Target, the Tir chaperone protein (CesT) from Variovorax: MSEARSPWREQFIDLALELRRQAGKPAASFQDAPDAPIGMKFHLDGVLFQVTHLDGTGTAADRFLLRCHFGPMPADQMDDALEQALSLNLGMARSGSGVLGIDESLDHLVYSCFVSLRGATHENISEALGDLARLAHEWRAAHAVTLH

Starting antibody Fv (heavy-chain residues prefixed H:, light-chain L:, target residues unprefixed, each chain numbered sequentially): VH: DVQLQESGPSLVKPSQTLSLTCSVTGDSIIFSYQSWIRKFPGNRLEYMGFVDDDYETGYNPSLKSRISITRDTSKNQYYLDLNSVTTEDTATYYCANRNLKYWGQGTLVTVSA VL: DIVLTQSPATLSVTPGNSVSLSCRASQSVGYNLHWYQQKSHESPRLLIKYAKRLESGIPSRFSGSGSGTDFTLSINSVETEDFGMYFCQQSESDLLTFGGGTKLEIK

The predicted pose of the binder on its target:
Amino acid sequence: MSEARSPWREQFIDLALELRRQAGKPAASFQDAPDAPIGMKFHLDGVLFQVTHLDGTGTAADRFLLRCHFGPMPADQMDDALEQALSLNLGMARSGSGVLGIDESLDHLVYSCFVSLRGATHENISEALGDLARLAHEWRAAHAVTLH
Amino acid sequence: DVQLQESGPSLVKPSQTLSLTCSVTGDSIIFSYQSWIRKFPGNRLEYMGFVDDDYETGYNPSLKSRISITRDTSKNQYYLDLNSVTTEDTATYYCANRNLKYWGQGTLVTVSA
Amino acid sequence: DIVLTQSPATLSVTPGNSVSLSCRASQSVGYNLHWYQQKSHESPRLLIKYAKRLESGIPSRFSGSGSGTDFTLSINSVETEDFGMYFCQQSESDLLTFGGGTKLEIK
Repeated sequence: MSEARSPWREQFIDLALELRRQAGKPAASFQDAPDAPIGMKFHLDGVLFQVTHLDGTGTAADRFLLRCHFGPMPADQMDDALEQALSLNLGMARSGSGVLGIDESLDHLVYSCFVSLRGATHENISEALGDLARLAHEWRAAHAVTLH
Repeated sequence: DVQLQESGPSLVKPSQTLSLTCSVTGDSIIFSYQSWIRKFPGNRLEYMGFVDDDYETGYNPSLKSRISITRDTSKNQYYLDLNSVTTEDTATYYCANRNLKYWGQGTLVTVSA
Repeated sequence: DIVLTQSPATLSVTPGNSVSLSCRASQSVGYNLHWYQQKSHESPRLLIKYAKRLESGIPSRFSGSGSGTDFTLSINSVETEDFGMYFCQQSESDLLTFGGGTKLEIK
């Protein structure tokens, strides 16, 4: 009587659970509210990833938001870190559709992009996550970022 | 732009539970860390704790047995429960994000018999 | 707990003059020290983050300096709108702490 999930939301949930399981996380509880955002997070090689399916009733229901946390901005090297993030952002434009930005609520450098659920598999998504994790580690090493 | 607003009772009796709601507009809280802070009479600020985007919490040790911070992403809201209050819990309560850039307007809660 | 000690507790100033407010930490916080202003009946407003970085929209008469344990907030040519409370806050530890505040008032 309450609600029905869209096929896209169900596909997102299945994909996110599989990515989370492969990252060694236990099964997650879900909110059962089809008109609200849902999301999951997991780590791959020490890098935090967040995946979000926004409201599944609109024209954007066939995609999800992927966020990869490169790490906290280094307080003592902020200008250098910002310049390198801009250079990396430019380099990523040749091979990706996302952007690096600063999450102002956490002051983290975060890569963010929308990913189509059309044709998404855990294999092709995992490959992209591995590439992002390598970039995140390179950035951390360049600025001696300590994880918490 | 992100906006936070506290709501709840302005008067609570000693030994009861103080319950407040923080409503967030302008962004989803799915991956946000949110904090509660209070200001006592005399202008002392105290960080109470946070809840993260995976429902993990970090509480001020002075409050750890009495405090609960929770969230509901479908309502885009955070909640503060403080048990067993005394008159020393009289304060203005604020919700804020993790790095304390965005603050609610604050709500005065008086604990009185 | 990392204790932040602010001095003076109260600072009286004639508008147009410059002032400096002190914050001392009980242990090193690196650059993880932030400054807030709170006027009567308002929420705290972030002025300076990471010791020295001026927040967007804050007048350039505000500046911050220091690292480690000793920090200063400077206000060049105080204006009447600047009167109120000023707090420092550290984020080196997950248990965030605030200084006791400095009240800036008209002389």

Every structure and every effect on binding described here came from computational prediction, and none was measured.

## Round 1: H:53 and H:54

The first mutations were D to E at position H:53 and D to T at position H:54, in CDR-H2. Both aspartates lay against K41, and H:D53 also formed a salt bridge with it and a hydrogen bond to Q50.

The pair made predicted binding far weaker, so the starting design remained the incumbent. The variant could not be placed reliably on the target, leaving no contacts to interpret. Lengthening one acid and removing the other may have spoiled the fit around the lysine.

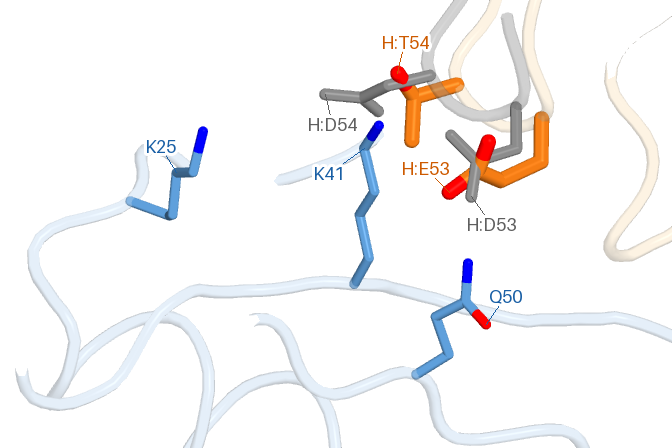
D to E at H:53 and D to T at H:54, overlaid on the earlier design's pose near K25, K41 and Q50, with old side chains gray, new ones orange and target residues blue. The close-ups each come from a single predicted structure, whose polar contacts are dashed; the text counts only contacts that most of the models share.

## Round 2: H:28 and H:31

In CDR-H1 came S to T at position H:28 and F to W at position H:31. The serine only grazed P37, while the phenylalanine rested on the strand residues G39, M40, Q50, V51 and T52.

Against the incumbent, the predicted advantage went to the variant, and both mutations were kept. H:T28 still only grazed P37. H:W31 covered G39, M40, K41 and Q50 and hydrogen-bonded to T52, while H:D54 gained a salt bridge with K41 and CDR-H3 made more contact with E104. Tryptophan's broad ring and NH donor plausibly suited this partly polar surface, though its contribution was not isolated.

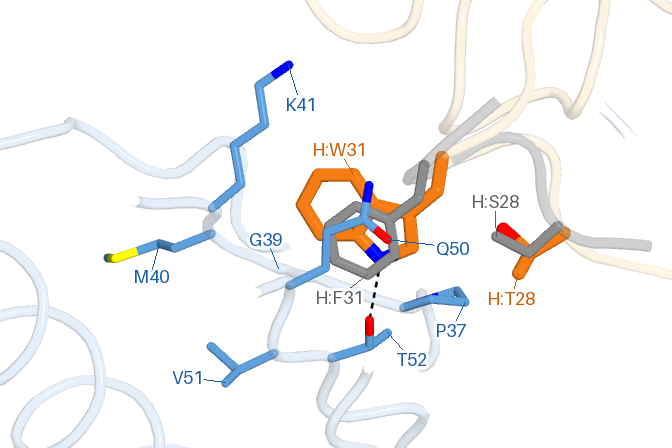
S to T at H:28 and F to W at H:31, with P37, G39, M40, K41, Q50, V51 and T52.

## Round 3: L:53

The mutation was R to Y at position L:53, in CDR-L2. The arginine leaned on M78 and paired with D79, both in a target helix.

The modeled complex suggested tighter binding, and the variant became the incumbent. L:Y53 gave up the salt bridge and packed against both helix residues, and H:T73 picked up a hydrogen bond to Q31. A ring against methionine was probably worth more than an ion pair competing with water.

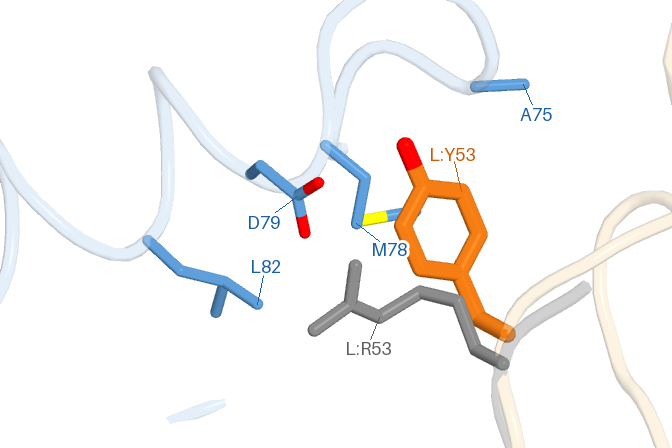
R to Y at L:53, with A75, M78, D79 and L82.

## Round 4: H:101

Next was K to R at position H:101, in CDR-H3, where the lysine lay against E104 and formed a salt bridge with it.

For predicted binding this was inconsequential, and the lysine stayed. H:R101 still touched E104 but lost the salt bridge, suggesting that this particular pairing contributed little.

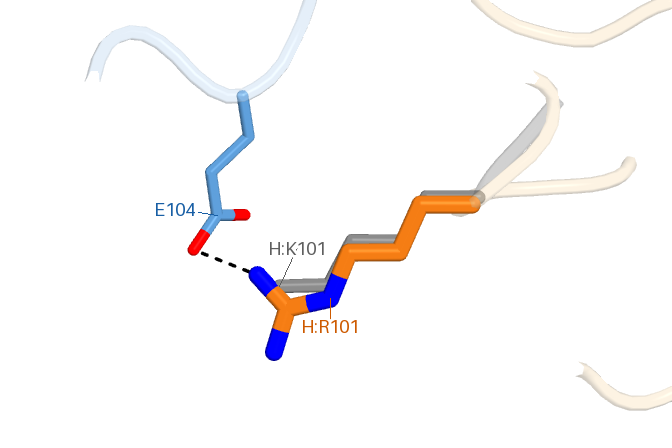
K to R at H:101, beside E104.

## Round 5: H:99 and L:53

This round combined N to H at position H:99 with Y to R at position L:53. The CDR-H3 asparagine touched S105 and hydrogen-bonded to D107 and the backbone of E104. The tyrosine covered M78 and D79.

The model indicated a weaker interface, and neither mutation was kept. H:H99 bonded to the backbone of S105 and L106 instead, and H:N97 and H:Y102 lost their contacts with E104. New salt bridges from L:R53 to D79 and L:K49 to D107 did not compensate. Undoing round 3 probably explained some of the loss, so the histidine's own effect was uncertain.

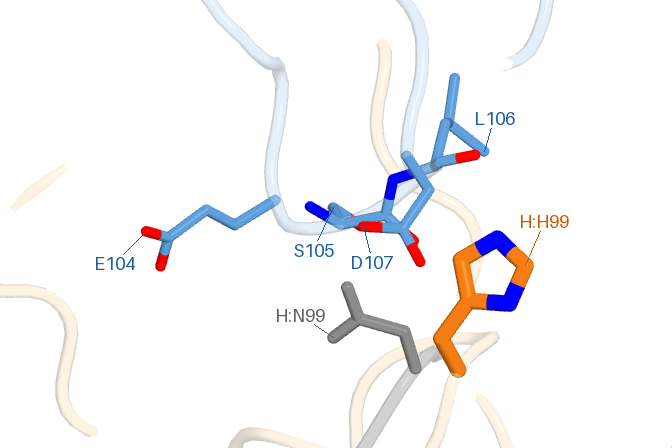
N to H at H:99, with E104, S105, L106 and D107.

## Round 6: H:32 and L:31

The mutations were S to Q at position H:32, in CDR-H1, and Y to F at position L:31, in CDR-L1. The serine just brushed S105, and the tyrosine sat on A75 and D76.

The variant's interface was predicted to be much poorer than the incumbent's, and it was dropped. No trustworthy binding arrangement emerged. Glutamine might have crowded a site that suited serine, but this round alone could not separate the two changes.

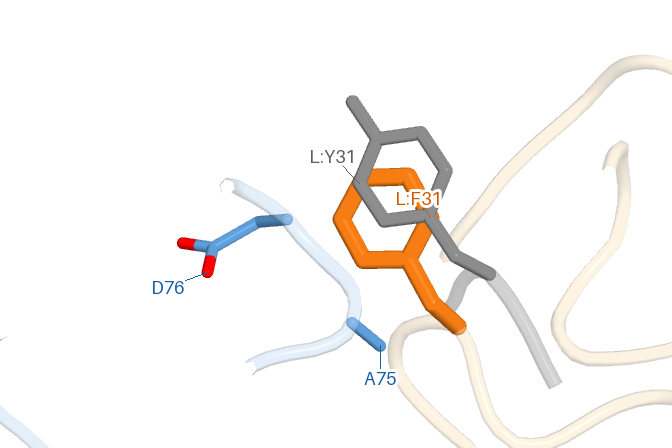
Y to F at L:31, with A75 and D76.

## Round 7: L:31

Here Y to F at position L:31 was tried alone, removing the hydroxyl from the ring that lay on A75 and D76.

It made predicted binding essentially no different, and the tyrosine stayed. L:F31 kept both contacts, although the H:T73 bond to Q31 disappeared. The hydroxyl seemed dispensable, which pointed to H:Q32 as the likelier problem in round 6.

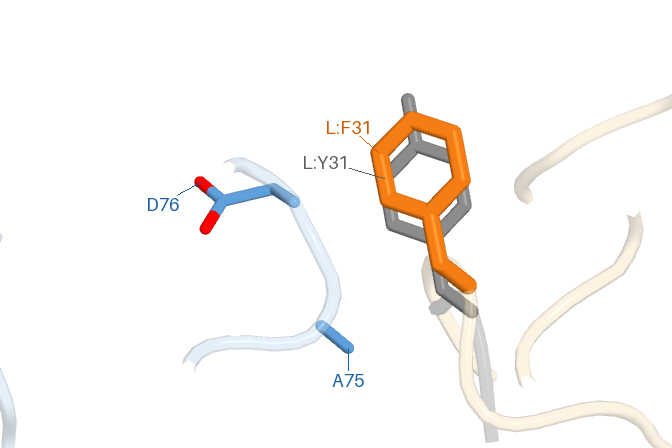
Y to F at L:31 as a single mutation, beside A75 and D76.

## Round 8: H:102 and L:50

This variant carried Y to E at position H:102 and Y to L at position L:50. H:Y102, in CDR-H3, rested on E104. L:Y50, in CDR-L2, touched A75, M78 and D107 and hydrogen-bonded to the last.

In predicted binding, the incumbent had the advantage and was retained. H:E102 made no lasting contact, L:L50 reached only A75, and the H:N97 and H:N99 bonds to the E104 backbone and D107, respectively, were lost. L:E55 also ended up near E104. Extra negative charge beside this acidic loop was a plausible cause, though the reduced packing may have contributed.

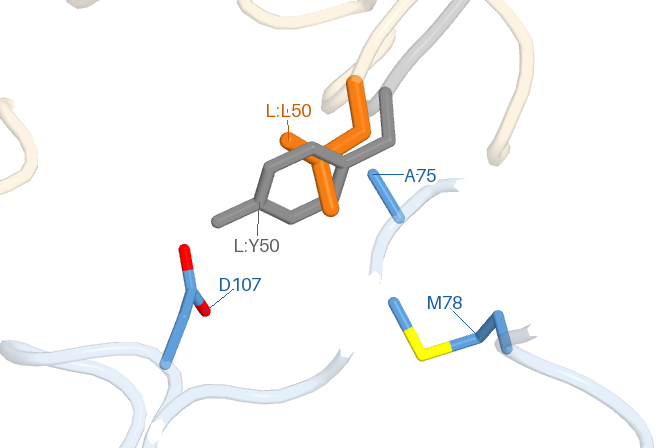
Y to L at L:50, with A75, M78 and D107.

## Round 9: H:98 and L:31

The mutations were R to K at position H:98, in CDR-H3, and Y to R at position L:31. The arginine had only glancing contact with S105, and the tyrosine lay across A75 and D76.

The modeled complex suggested looser binding, so both were discarded. H:K98 skimmed S105 and L106, while L:R31 lost A75 and touched D76 without forming a salt bridge. Hydrogen bonds from H:T73 and H:N97 also vanished. Since phenylalanine had been tolerated at L:31, losing the ring was a reasonable suspect.

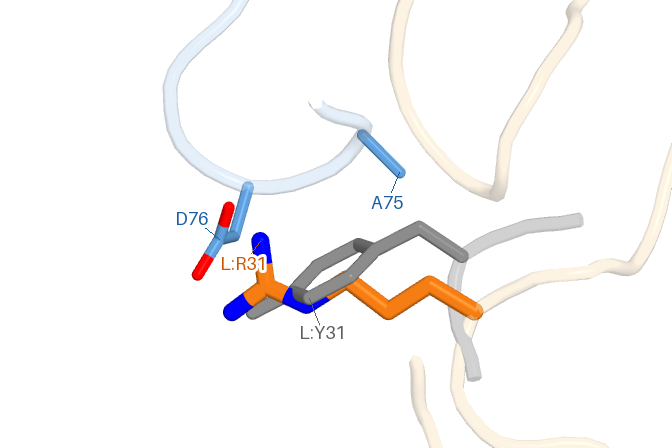
Y to R at L:31, with A75 and D76.

## Round 10: H:102

The single mutation was Y to R at position H:102, replacing the ring that rested on E104.

For predicted binding this was beneficial, and it was carried forward. H:R102 kept the packing and added a salt bridge to E104, and H:N99 also settled against that residue. Taken with round 8, this suggested that charge complementarity mattered here.

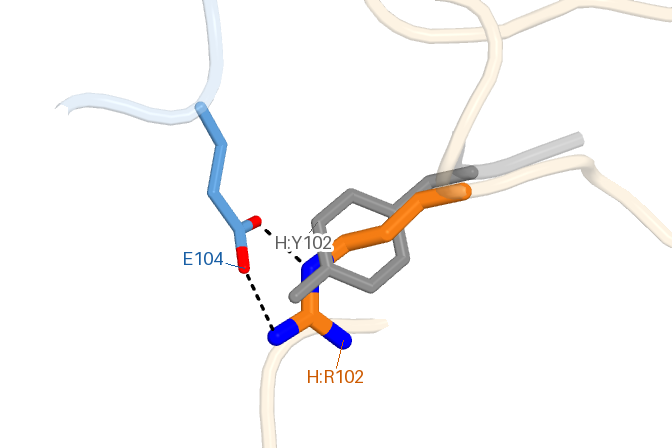
Y to R at H:102, beside E104.

## Round 11: H:101 and L:31

K to R at position H:101 and Y to F at position L:31 were now tried together. In this incumbent, the lysine paired with E104 and the tyrosine touched D76.

The model left the interface about as strong as before, so the incumbent stood. H:R101 switched its salt bridge to D107, and L:F31 touched both A75 and D76. As in their separate tests, these conservative swaps appeared to offer equivalent chemistry.

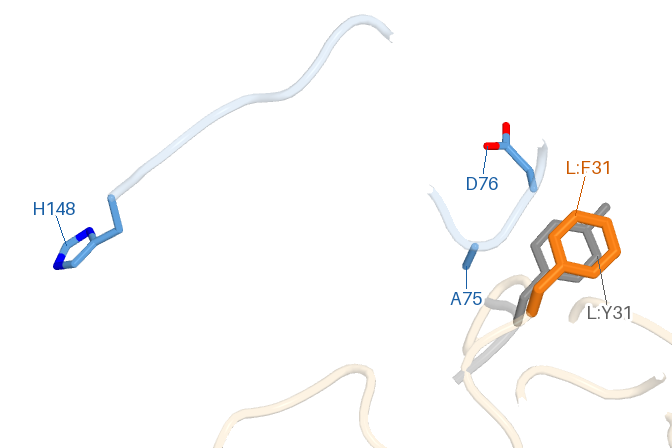
Y to F at L:31, with A75, D76 and H148 of the target.

## Round 12: H:53

The mutation was D to S at position H:53, where the aspartate held a salt bridge to K41.

The predicted interface came out weaker than the incumbent's, and the aspartate stayed. H:S53 hardly reached K41, while the CDR-H3 contacts shuffled around E104 and S105. A short, neutral side chain could not replace the ion pair, which most likely explained the loss.

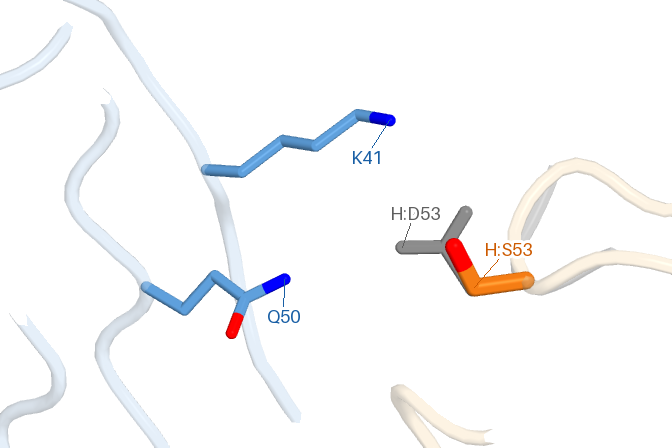
D to S at H:53, with K41 and Q50.

## Round 13: H:98 and L:55

This round paired R to K at position H:98 with E to M at position L:55, in CDR-L2. The arginine now lay against S105, and the glutamate had no consistent target contact.

Together they made predicted binding stronger, and both joined the incumbent. The mutated residues' contacts did not explain why, since H:K98 only skimmed S105 and L106 and L:M55 made no stable contact. However, H:N97 and H:N99 both closed onto S105, with H:N99 adding a backbone-to-backbone hydrogen bond. Removing an acid near the E104 loop may have helped, but neither mutation was tested alone.

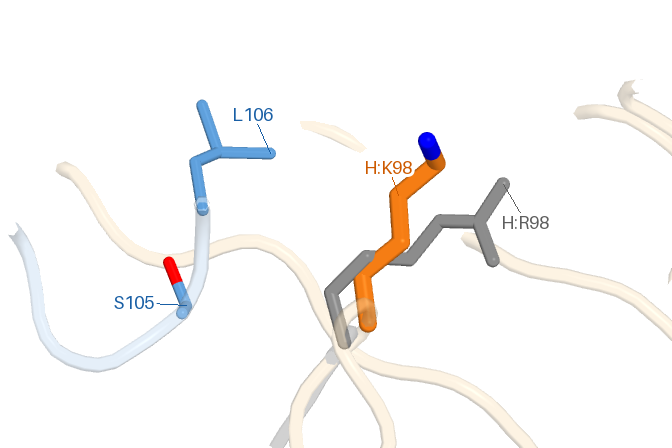
R to K at H:98, with S105 and L106.

## Round 14: L:50

Next came Y to P at position L:50. The tyrosine contacted A75, M78 and D107, with a hydrogen bond to that aspartate.

Against the incumbent, the prediction was a tie, and the tyrosine was retained. L:P50 kept A75 and M78 but lost D107, while H:N97 and H:N99 rearranged their bonds to E104. The tyrosine's hydrogen bond was apparently dispensable. Contact with M78, which leucine had lost in round 8, may have mattered more.

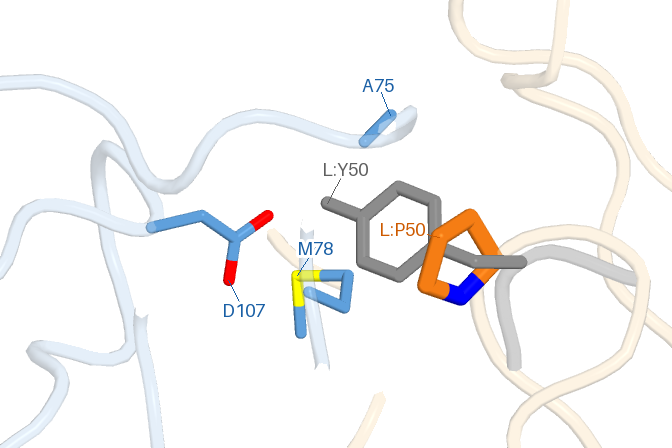
Y to P at L:50, with A75, M78 and D107.

## Round 15: H:53 and H:97

The mutations were D to E at position H:53 and N to G at position H:97. The aspartate paired with K41, while the CDR-H3 asparagine touched S105 and hydrogen-bonded to the E104 backbone.

The modeled complex suggested much looser binding, and the variant was rejected. H:E53 kept the salt bridge and H:K101 gained one with E104, but H:G97 lost its hold on the target, and H:N99 lost its backbone bond to S105. Glycine may have left the loop too flexible. Still, H:E53 had now appeared in two large predicted losses, so it could not be cleared.

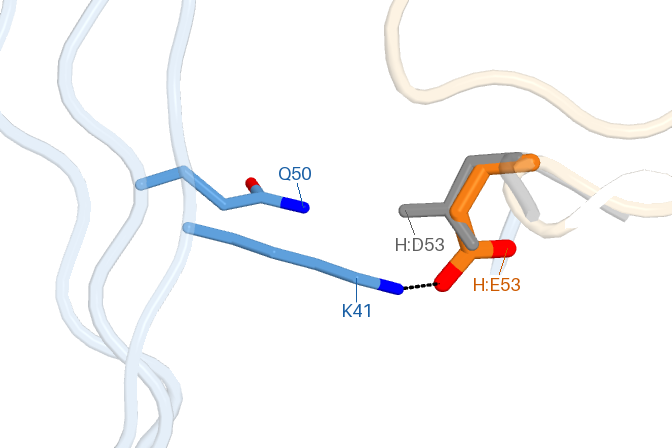
D to E at H:53, with K41 and Q50.

## Round 16: H:31 and H:33

In CDR-H1, the mutations were W to F at position H:31 and Y to I at position H:33. The tryptophan covered G39, M40, K41 and Q50 and bonded to T52. The tyrosine lay on L106 and bonded to S105 through its backbone.

For predicted binding the pair was harmful, and the incumbent stayed. H:F31 kept the packing but lost the T52 bond, H:I33 scarcely reached S105 or L106, and H:N97 and H:N99 each lost a hydrogen bond. Either smaller side chain could have been responsible.

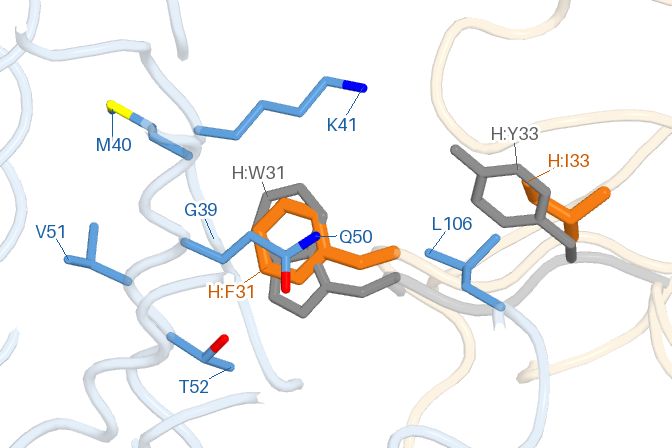
W to F at H:31 and Y to I at H:33, with G39, M40, K41, Q50, V51, T52 and L106.

## The resulting design

The best design came from round 13 and carried H:T28, H:W31, H:K98, H:R102, L:Y53 and L:M55. It was predicted to bind far better than the start, with a confidently modeled interface.

Its sequence: VH: DVQLQESGPSLVKPSQTLSLTCSVTGDTIIWSYQSWIRKFPGNRLEYMGFVDDDYETGYNPSLKSRISITRDTSKNQYYLDLNSVTTEDTATYYCANKNLKRWGQGTLVTVSA VL: DIVLTQSPATLSVTPGNSVSLSCRASQSVGYNLHWYQQKSHESPRLLIKYAKYLMSGIPSRFSGSGSGTDFTLSINSVETEDFGMYFCQQSESDLLTFGGGTKLEIK

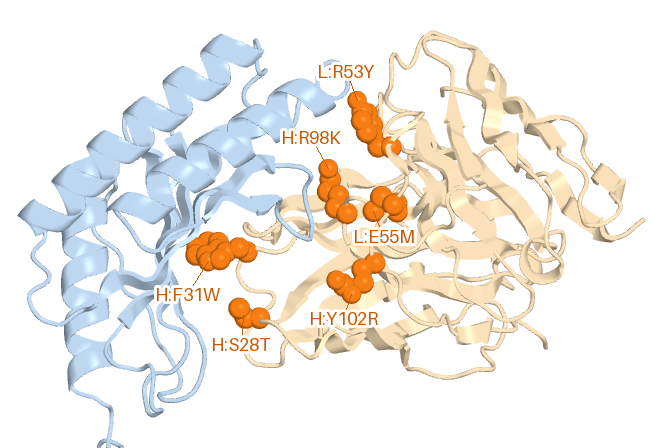
The whole final complex, with the target pale blue, the binder pale orange and side chains that differ from the start as orange spheres.

## What this target wants

On the strand surface, the predictions favored a large aromatic with a hydrogen-bond donor at H:31, covering G39 to K41 and reaching T52, plus aspartates at H:53 and H:54 for K41. Every variant that replaced H:D53 fared worse.

At the acidic loop from E104 to D107, they favored arginine at H:102, asparagines at H:97 and H:99 for backbone hydrogen bonds, and tyrosine at H:33 against L106. Lysine and arginine served equally at H:101. Around A75 to D79, they favored packing, with tyrosine at L:53, an aromatic at L:31, and tyrosine or proline at L:50.

The predictions argued against assuming that every target acid needed a salt bridge, as L:53 showed. With less certainty, because these mutations came in pairs, they also argued against acids near E104, a longer side chain at H:32 and glycine at H:97.